# Nanobody mutations at the surface of a metal-sulfur cluster biosynthetic enzyme

The target is a metal-sulfur cluster biosynthetic enzyme from Prolixibacteraceae, possibly a single domain of it.

Target sequence: MYNPEMSAMWAYNGTRRITKPEKDQIKMRDINKIKEQISKVMHPAIDCSLVDLGMVQDIELYTDEVLILTFVFPFPNIPIADKLISSVENVVKSQGLEMQYIVRVMKAEEKKNFLKMEKAAWKGGTASCSC

Starting nanobody, numbered sequentially: DVQLQESGGGSVQAGGSLTLSCTASGLISSIPIMGWYRQAPGKERELIATIAINGSTFYKDSVQGRFIITRDNTGDNTKSTVTLQMNRLKPEDTAVYYCNTYDNSTRTRTWGQGTRVTVSS

In silico complex, binder last:
Amino acid sequence: MYNPEMSAMWAYNGTRRITKPEKDQIKMRDINKIKEQISKVMHPAIDCSLVDLGMVQDIELYTDEVLILTFVFPFPNIPIADKLISSVENVVKSQGLEMQYIVRVMKAEEKKNFLKMEKAAWKGGTASCSC
Amino acid sequence: DVQLQESGGGSVQAGGSLTLSCTASGLISSIPIMGWYRQAPGKERELIATIAINGSTFYKDSVQGRFIITRDNTGDNTKSTVTLQMNRLKPEDTAVYYCNTYDNSTRTRTWGQGTRVTVSS
């Protein structure tokens, strides 16, 4: 059952804190700032971020304490999965959040784009992410 | 659509235990995160425990060590059951408890109807 009074925030008058009870109990998070920090996490072997490679998607705040995201890998059981997950988790924890996540395999178009970027950024060694 | 059926709840003396259950079903590929919220009279609804499909959990400090969330999925992810074992209950745990699902790919939440738990001193 959806509880609409949680979404019916009243206007804050801007001078005194008196009758807006949810505001004092809510830690306000800026999801865009969090996404920006996650977008800086680089693949260890590809000169491209995990976000730009399509390996991290659907970054959302479940609550003010819990962030959820999806790892999207080109193959099941990639050997560096734990390393990639840990590198993102370290950033999430630095923001004062707990990370929960799911894992899936790339769809055909996602994999095609990933492989294109991998060839461009890995084989050249000096290319910045052209993602 | 996801459908939630909650059960358990009721009245118990302080120090007792209760188990809440919530079954999510519907035409979905998976349910990434399921959790329990509670709302005491005059208070805001608060998250108390979550469990992701990979089994990882989160607990609010006020219930850590007393409450145990577990999750059982049926094969194809069309039905998931989450269980909240509530031990060493206190009068402060008195609330309506709500099951919740969240899908981060669509930003979709589904709420249960609520299950009343009363802990008398």

Nothing here comes from a binding experiment: every structure and every effect is a computed prediction.

## The binder's loops around target Q100 and Y62

The first mutant combines S56A in the nanobody's CDR2 with S105A in CDR3, and is predicted to destabilize the complex greatly. Binder S56 hydrogen-bonds to target Q100 through both backbone and side chain, and alanine keeps only the backbone bond. Position 105 just grazes target D58 either way. The missing hydroxyl at 56 is the visible loss, though the pairing prevents a firm attribution. The starting design remains the baseline.

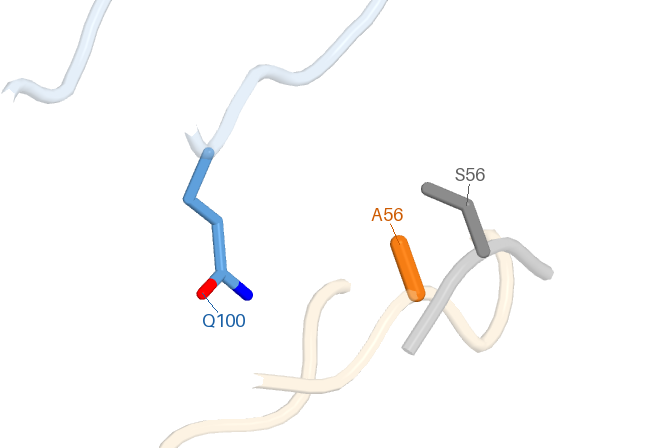
S56A beside target Q100, with the old side chain in gray, the new one in orange and target residues in blue. In every panel, a dashed line is a polar contact in that particular model; a bond that most other predictions lack is treated as absent in the text.

With T57S in CDR2 and N100K in CDR3, predicted affinity is far lower. Position 57 stays marginal to the interface. Binder N100 hydrogen-bonds to target Y62 and rests against it, while the longer lysine bonds through backbone atoms and also reaches target T63. The nanobody moves, and although its G35 gains a bond to Y62, its framework residues Y37 and L47 leave that ring. The lysine may be too long for this site.

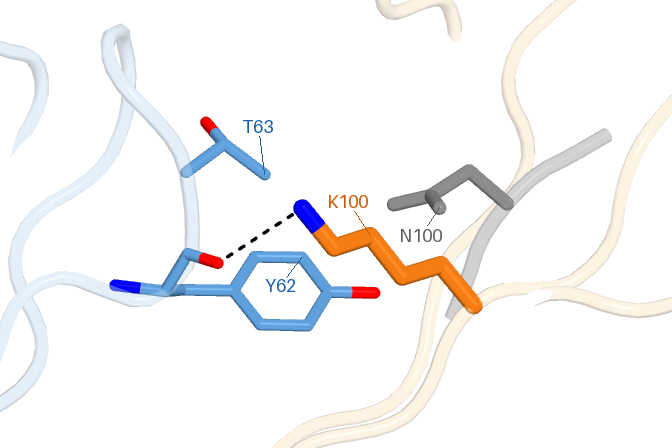
N100K with target Y62 and T63.

N54Y in CDR2 together with R109V in CDR3 is predicted to destabilize the complex severely. Binder N54 and R109 hydrogen-bond to the backbones of target Y101 and Y62, respectively, and neither replacement preserves its bond. The nanobody settles differently, forming some new contacts but again pulling Y37 and L47 off target Y62. Either lost backbone anchor could be responsible.

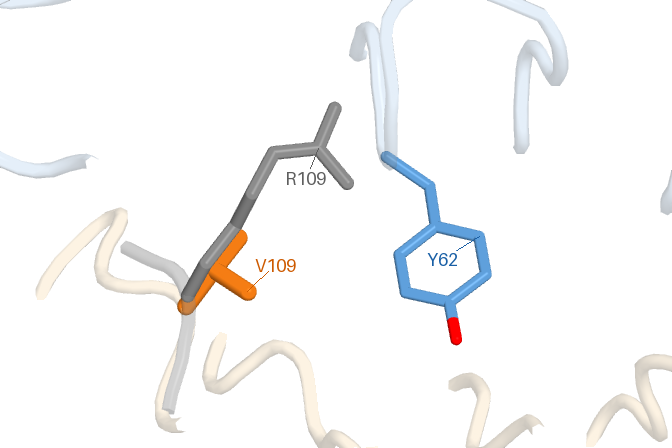
R109V next to target Y62.

Predicted affinity falls steeply for S56G plus F58P, both in CDR2. No reliable binding arrangement emerges, so the new contacts are unknown. In the baseline, binder F58 covers target E65, V66 and E98. Proline removes that broad ring and constrains the backbone, while glycine adds flexibility near target Q100, and either could unsettle the loop.

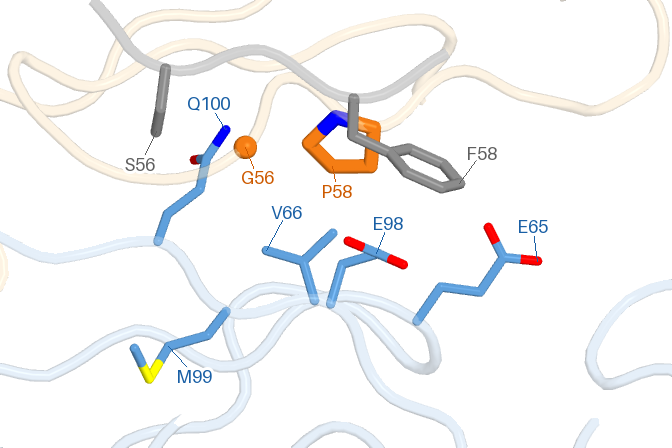
F58P and S56G with target E65, V66, E98, M99 and Q100.

Pairing P32F in CDR1 with F58L also gives much lower predicted affinity. Binder position 32 still touches target I102. L58 keeps target V66 but trades E65 and E98 for Q100, and as the nanobody repositions, its N54 and N104 lose their hydrogen bonds to the target backbone. Keeping both positions hydrophobic seems insufficient when their shapes change. The starting design is still the baseline.

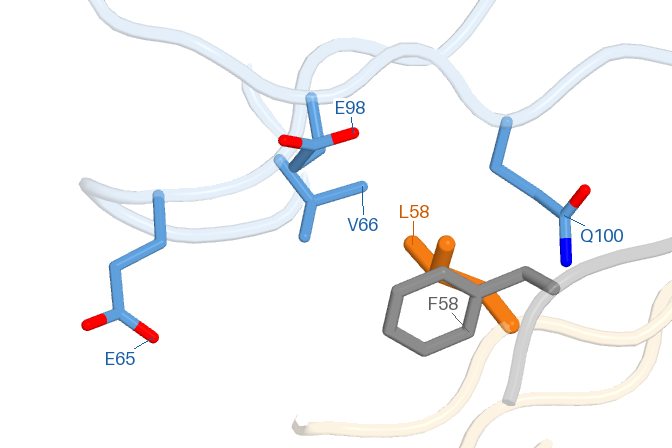
F58L among target E65, V66, E98 and Q100.

## The hydrophobic patch of target Y62, I68 and I102

G35A in CDR1 with I53L in CDR2 is predicted to stabilize the complex. Binder G35 hardly reaches target Y62, whereas the methyl group of alanine sits against it, plausibly filling a small gap. L53 contacts target I102 just as isoleucine did. Binder Y37 gains a hydrogen bond to target Y62 and N54 gains one to target Y101, although I33 loses touch with target Q100 and N100 no longer nestles against Y62. The two mutations share the credit, and this mutant becomes the baseline.

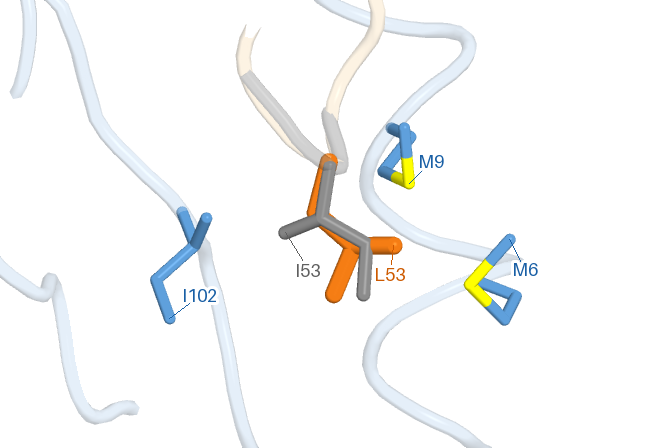
I53L with target M6, M9 and I102.

Adding A52P in CDR2 and R109Y in CDR3 lowers predicted affinity drastically, and the nanobody cannot be placed with confidence. In the baseline, binder A52 lies against target Q100 and R109 bonds to the backbone of target Y62. Proline may distort CDR2, and a rigid tyrosine may be unable to copy the reach of arginine. Both mutations are dropped.

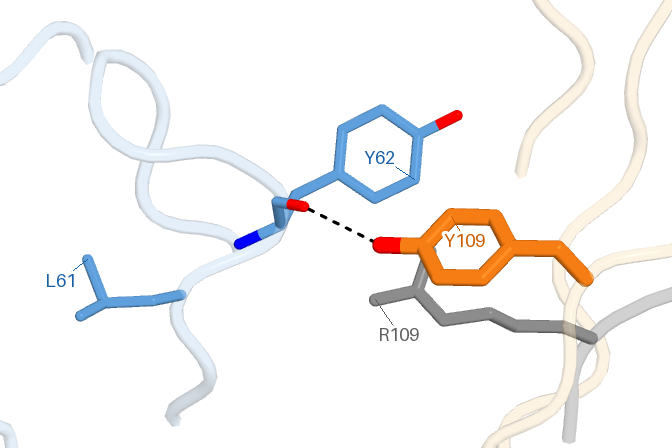
R109Y near target L61 and Y62.

A large predicted destabilization follows from I33T in CDR1 with I51V in CDR2. Position 51 remains peripheral. Binder T33 keeps the contacts of isoleucine with target Y62 and I68, and even adds a hydrogen bond to target Q100. However, the nanobody shifts, and the recently gained bonds from its Y37 and N54 disappear. A smaller, more polar side chain probably suits this greasy patch less well.

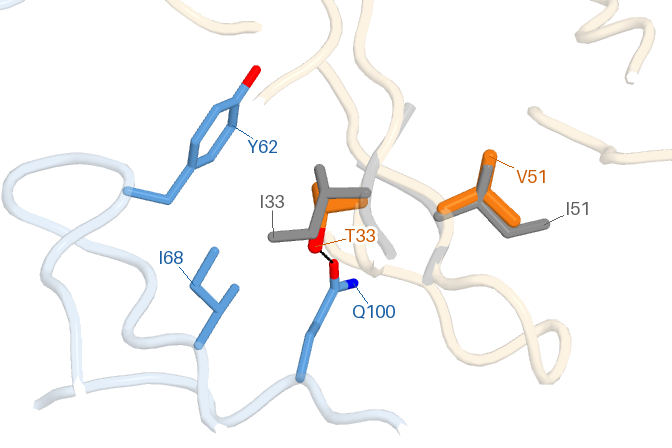
I33T and I51V with target Y62, I68 and Q100.

S56A returns alongside R107Y in CDR3, and predicted affinity is far below the baseline, with no dependable model of the complex. Binder R107 lies against target E60, so tyrosine removes a positive charge beside an acid. In this baseline S56 bonds to target Q100 only through its backbone, so a lost side-chain bond cannot be the explanation here. The two effects cannot be separated.

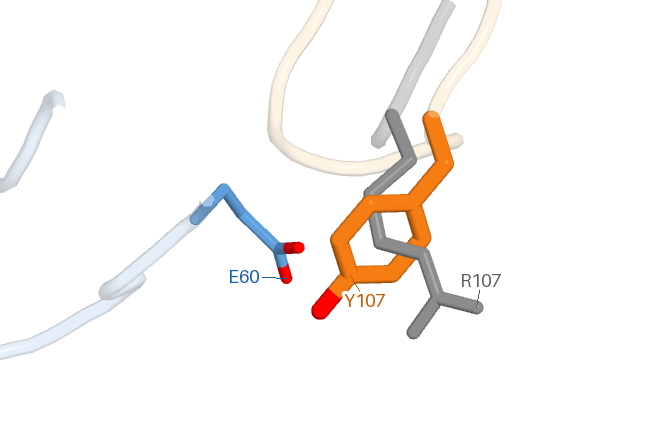
R107Y beside target E60.

The mutant carrying I51T in CDR2 and N104F in CDR3 is predicted to destabilize the complex strongly. Position 51 again only brushes the target. Binder N104 hydrogen-bonds to target T70 and the backbone of target D58, but phenylalanine can do neither and instead lies along target I68, L69 and I102. The nanobody moves, separating its L53 from target I102 and its Y37 from target Y62. New polar contacts from binder Y102 and R107 apparently do not compensate.

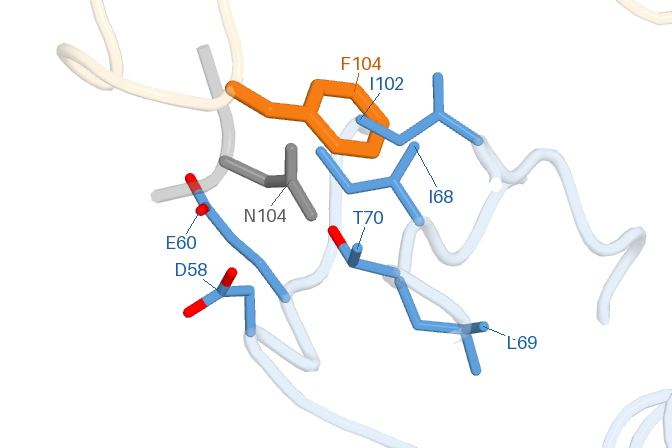
N104F amid target D58, E60, I68, L69, T70 and I102.

For I33D with the CDR2 mutation G55V, predicted affinity is much lower, and no bound arrangement is trustworthy. Aspartate would put a charge where binder I33 meets target Y62 and I68, which is usually costly on a nonpolar surface. Binder G55 has no consistent target contact, but valine could strain the loop there. The baseline remains the G35A, I53L design.

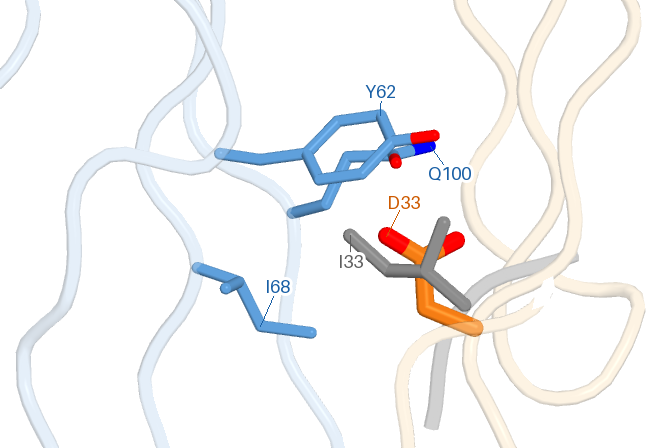
I33D with target Y62, I68 and Q100.

Predicted affinity is higher with I33L and F58Y. Binder L33 keeps the hydrophobic contacts with target Y62 and I68 and extends to Q100. Y58 retains an aromatic ring over target V66 and E98 and now hydrogen-bonds to E65, a natural partner for its hydroxyl. As the nanobody adjusts, its L47 reaches target V66, while A52 and L53 release target Q100 and I102. Either mutation could drive the gain, and both join the baseline.

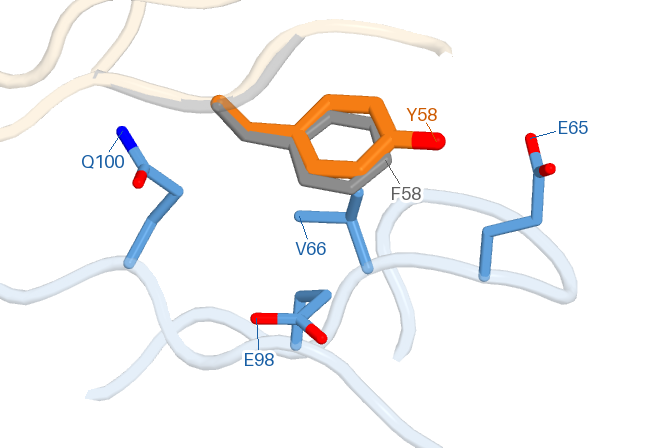
F58Y with target E65, V66, E98 and Q100.

## The polar rim at target Y101, D58 and E60

Combining N54S and R109H is predicted to destabilize the complex markedly. Binder S54 preserves the contact and hydrogen bond with target Y101. The shorter H109, however, scarcely reaches target Y62 and loses the bond to its backbone, and binder L47 slips off target V66. This points toward position 109, in line with the valine and tyrosine mutants, although it never changes alone.

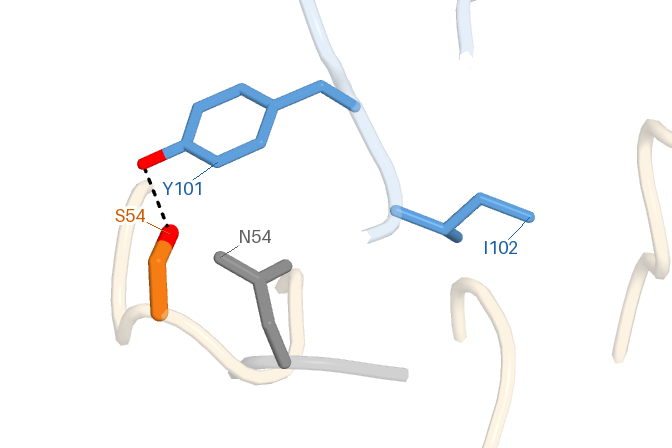
N54S beside target Y101 and I102.

S105G and R107K, both in CDR3, leave predicted affinity essentially unchanged. Position 105 remains at the fringe of target D58. Binder K107 keeps the salt bridge that R107 makes with target E60 in this baseline, and it avoids the close approach of arginine to the like-charged target K35, with no evident net benefit. Either positive side chain seems to serve, and the baseline stays as it is.

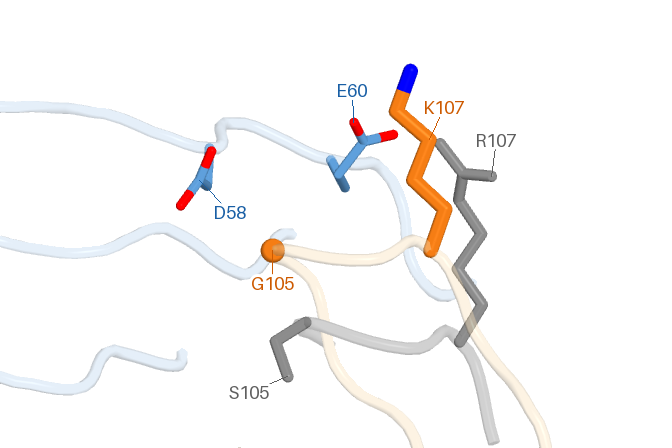
R107K and S105G with target D58 and E60.

Placing two tyrosines in CDR3, N104Y and S105Y, makes predicted affinity far lower. Binder Y104 gives up the hydrogen bonds to target D58 and T70 and touches target I102 instead, while Y105 finds no lasting partner. Binder Y102 gains a bond to target E60, but R107 loses its close fit against that residue. As with phenylalanine, a bulky ring at 104 appears unable to replace the compact amide, and the mutant is set aside.

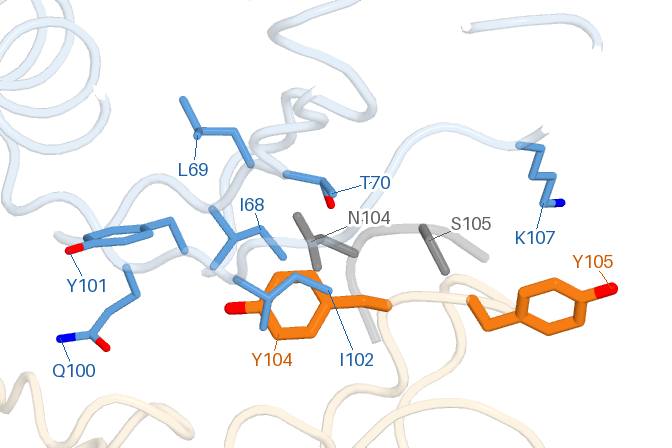
N104Y and S105Y with target I68, L69, T70, Q100, Y101, I102 and K107.

## What this target wants from a binder

The best design carries I33L, G35A, I53L and F58Y. Its predicted affinity is much higher than that of the starting nanobody, and its interface is modelled with confidence.

Final sequence: DVQLQESGGGSVQAGGSLTLSCTASGLISSIPLMAWYRQAPGKERELIATIALNGSTYYKDSVQGRFIITRDNTGDNTKSTVTLQMNRLKPEDTAVYYCNTYDNSTRTRTWGQGTRVTVSS

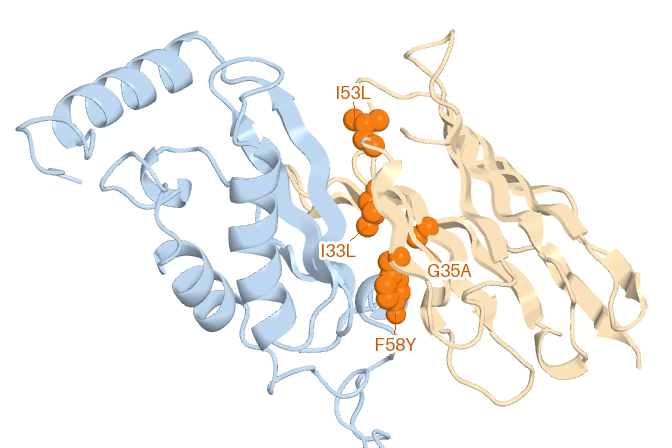
The whole final complex, with the target in pale blue, the binder in pale orange and side chains that differ from the start as orange spheres.

Because every mutant changes two positions, preferences at single sites are inferences. Above all, the predictions favor enclosing target Y62. Binder L33, A35, L47 and Y102 supply nonpolar surface, Y37 and N100 hydrogen-bond to it, and R109 holds its backbone. Position 33 appears to need a sizeable aliphatic side chain, and position 35 accommodates a small methyl group.

Around this center, the predictions favor an aromatic ring at binder 58, with tyrosine able to bond to target E65, and compact polar residues at binder 50, 54 and 104 for target Q100, Y101 and the D58/T70 site. Positive charges face the acids, with binder K60 opposite target E65 and arginine or lysine at binder 107 opposite target E60. Binder P32 covers target I102.

The predictions argue against polar or charged residues at binder 33, lysine at 100, large rings at 104, prolines in CDR2, and replacing S56, R109 or the charge at 107. They favor modest changes that extend an existing contact while keeping the hydrogen bonds to the target backbone at D58 and Y62.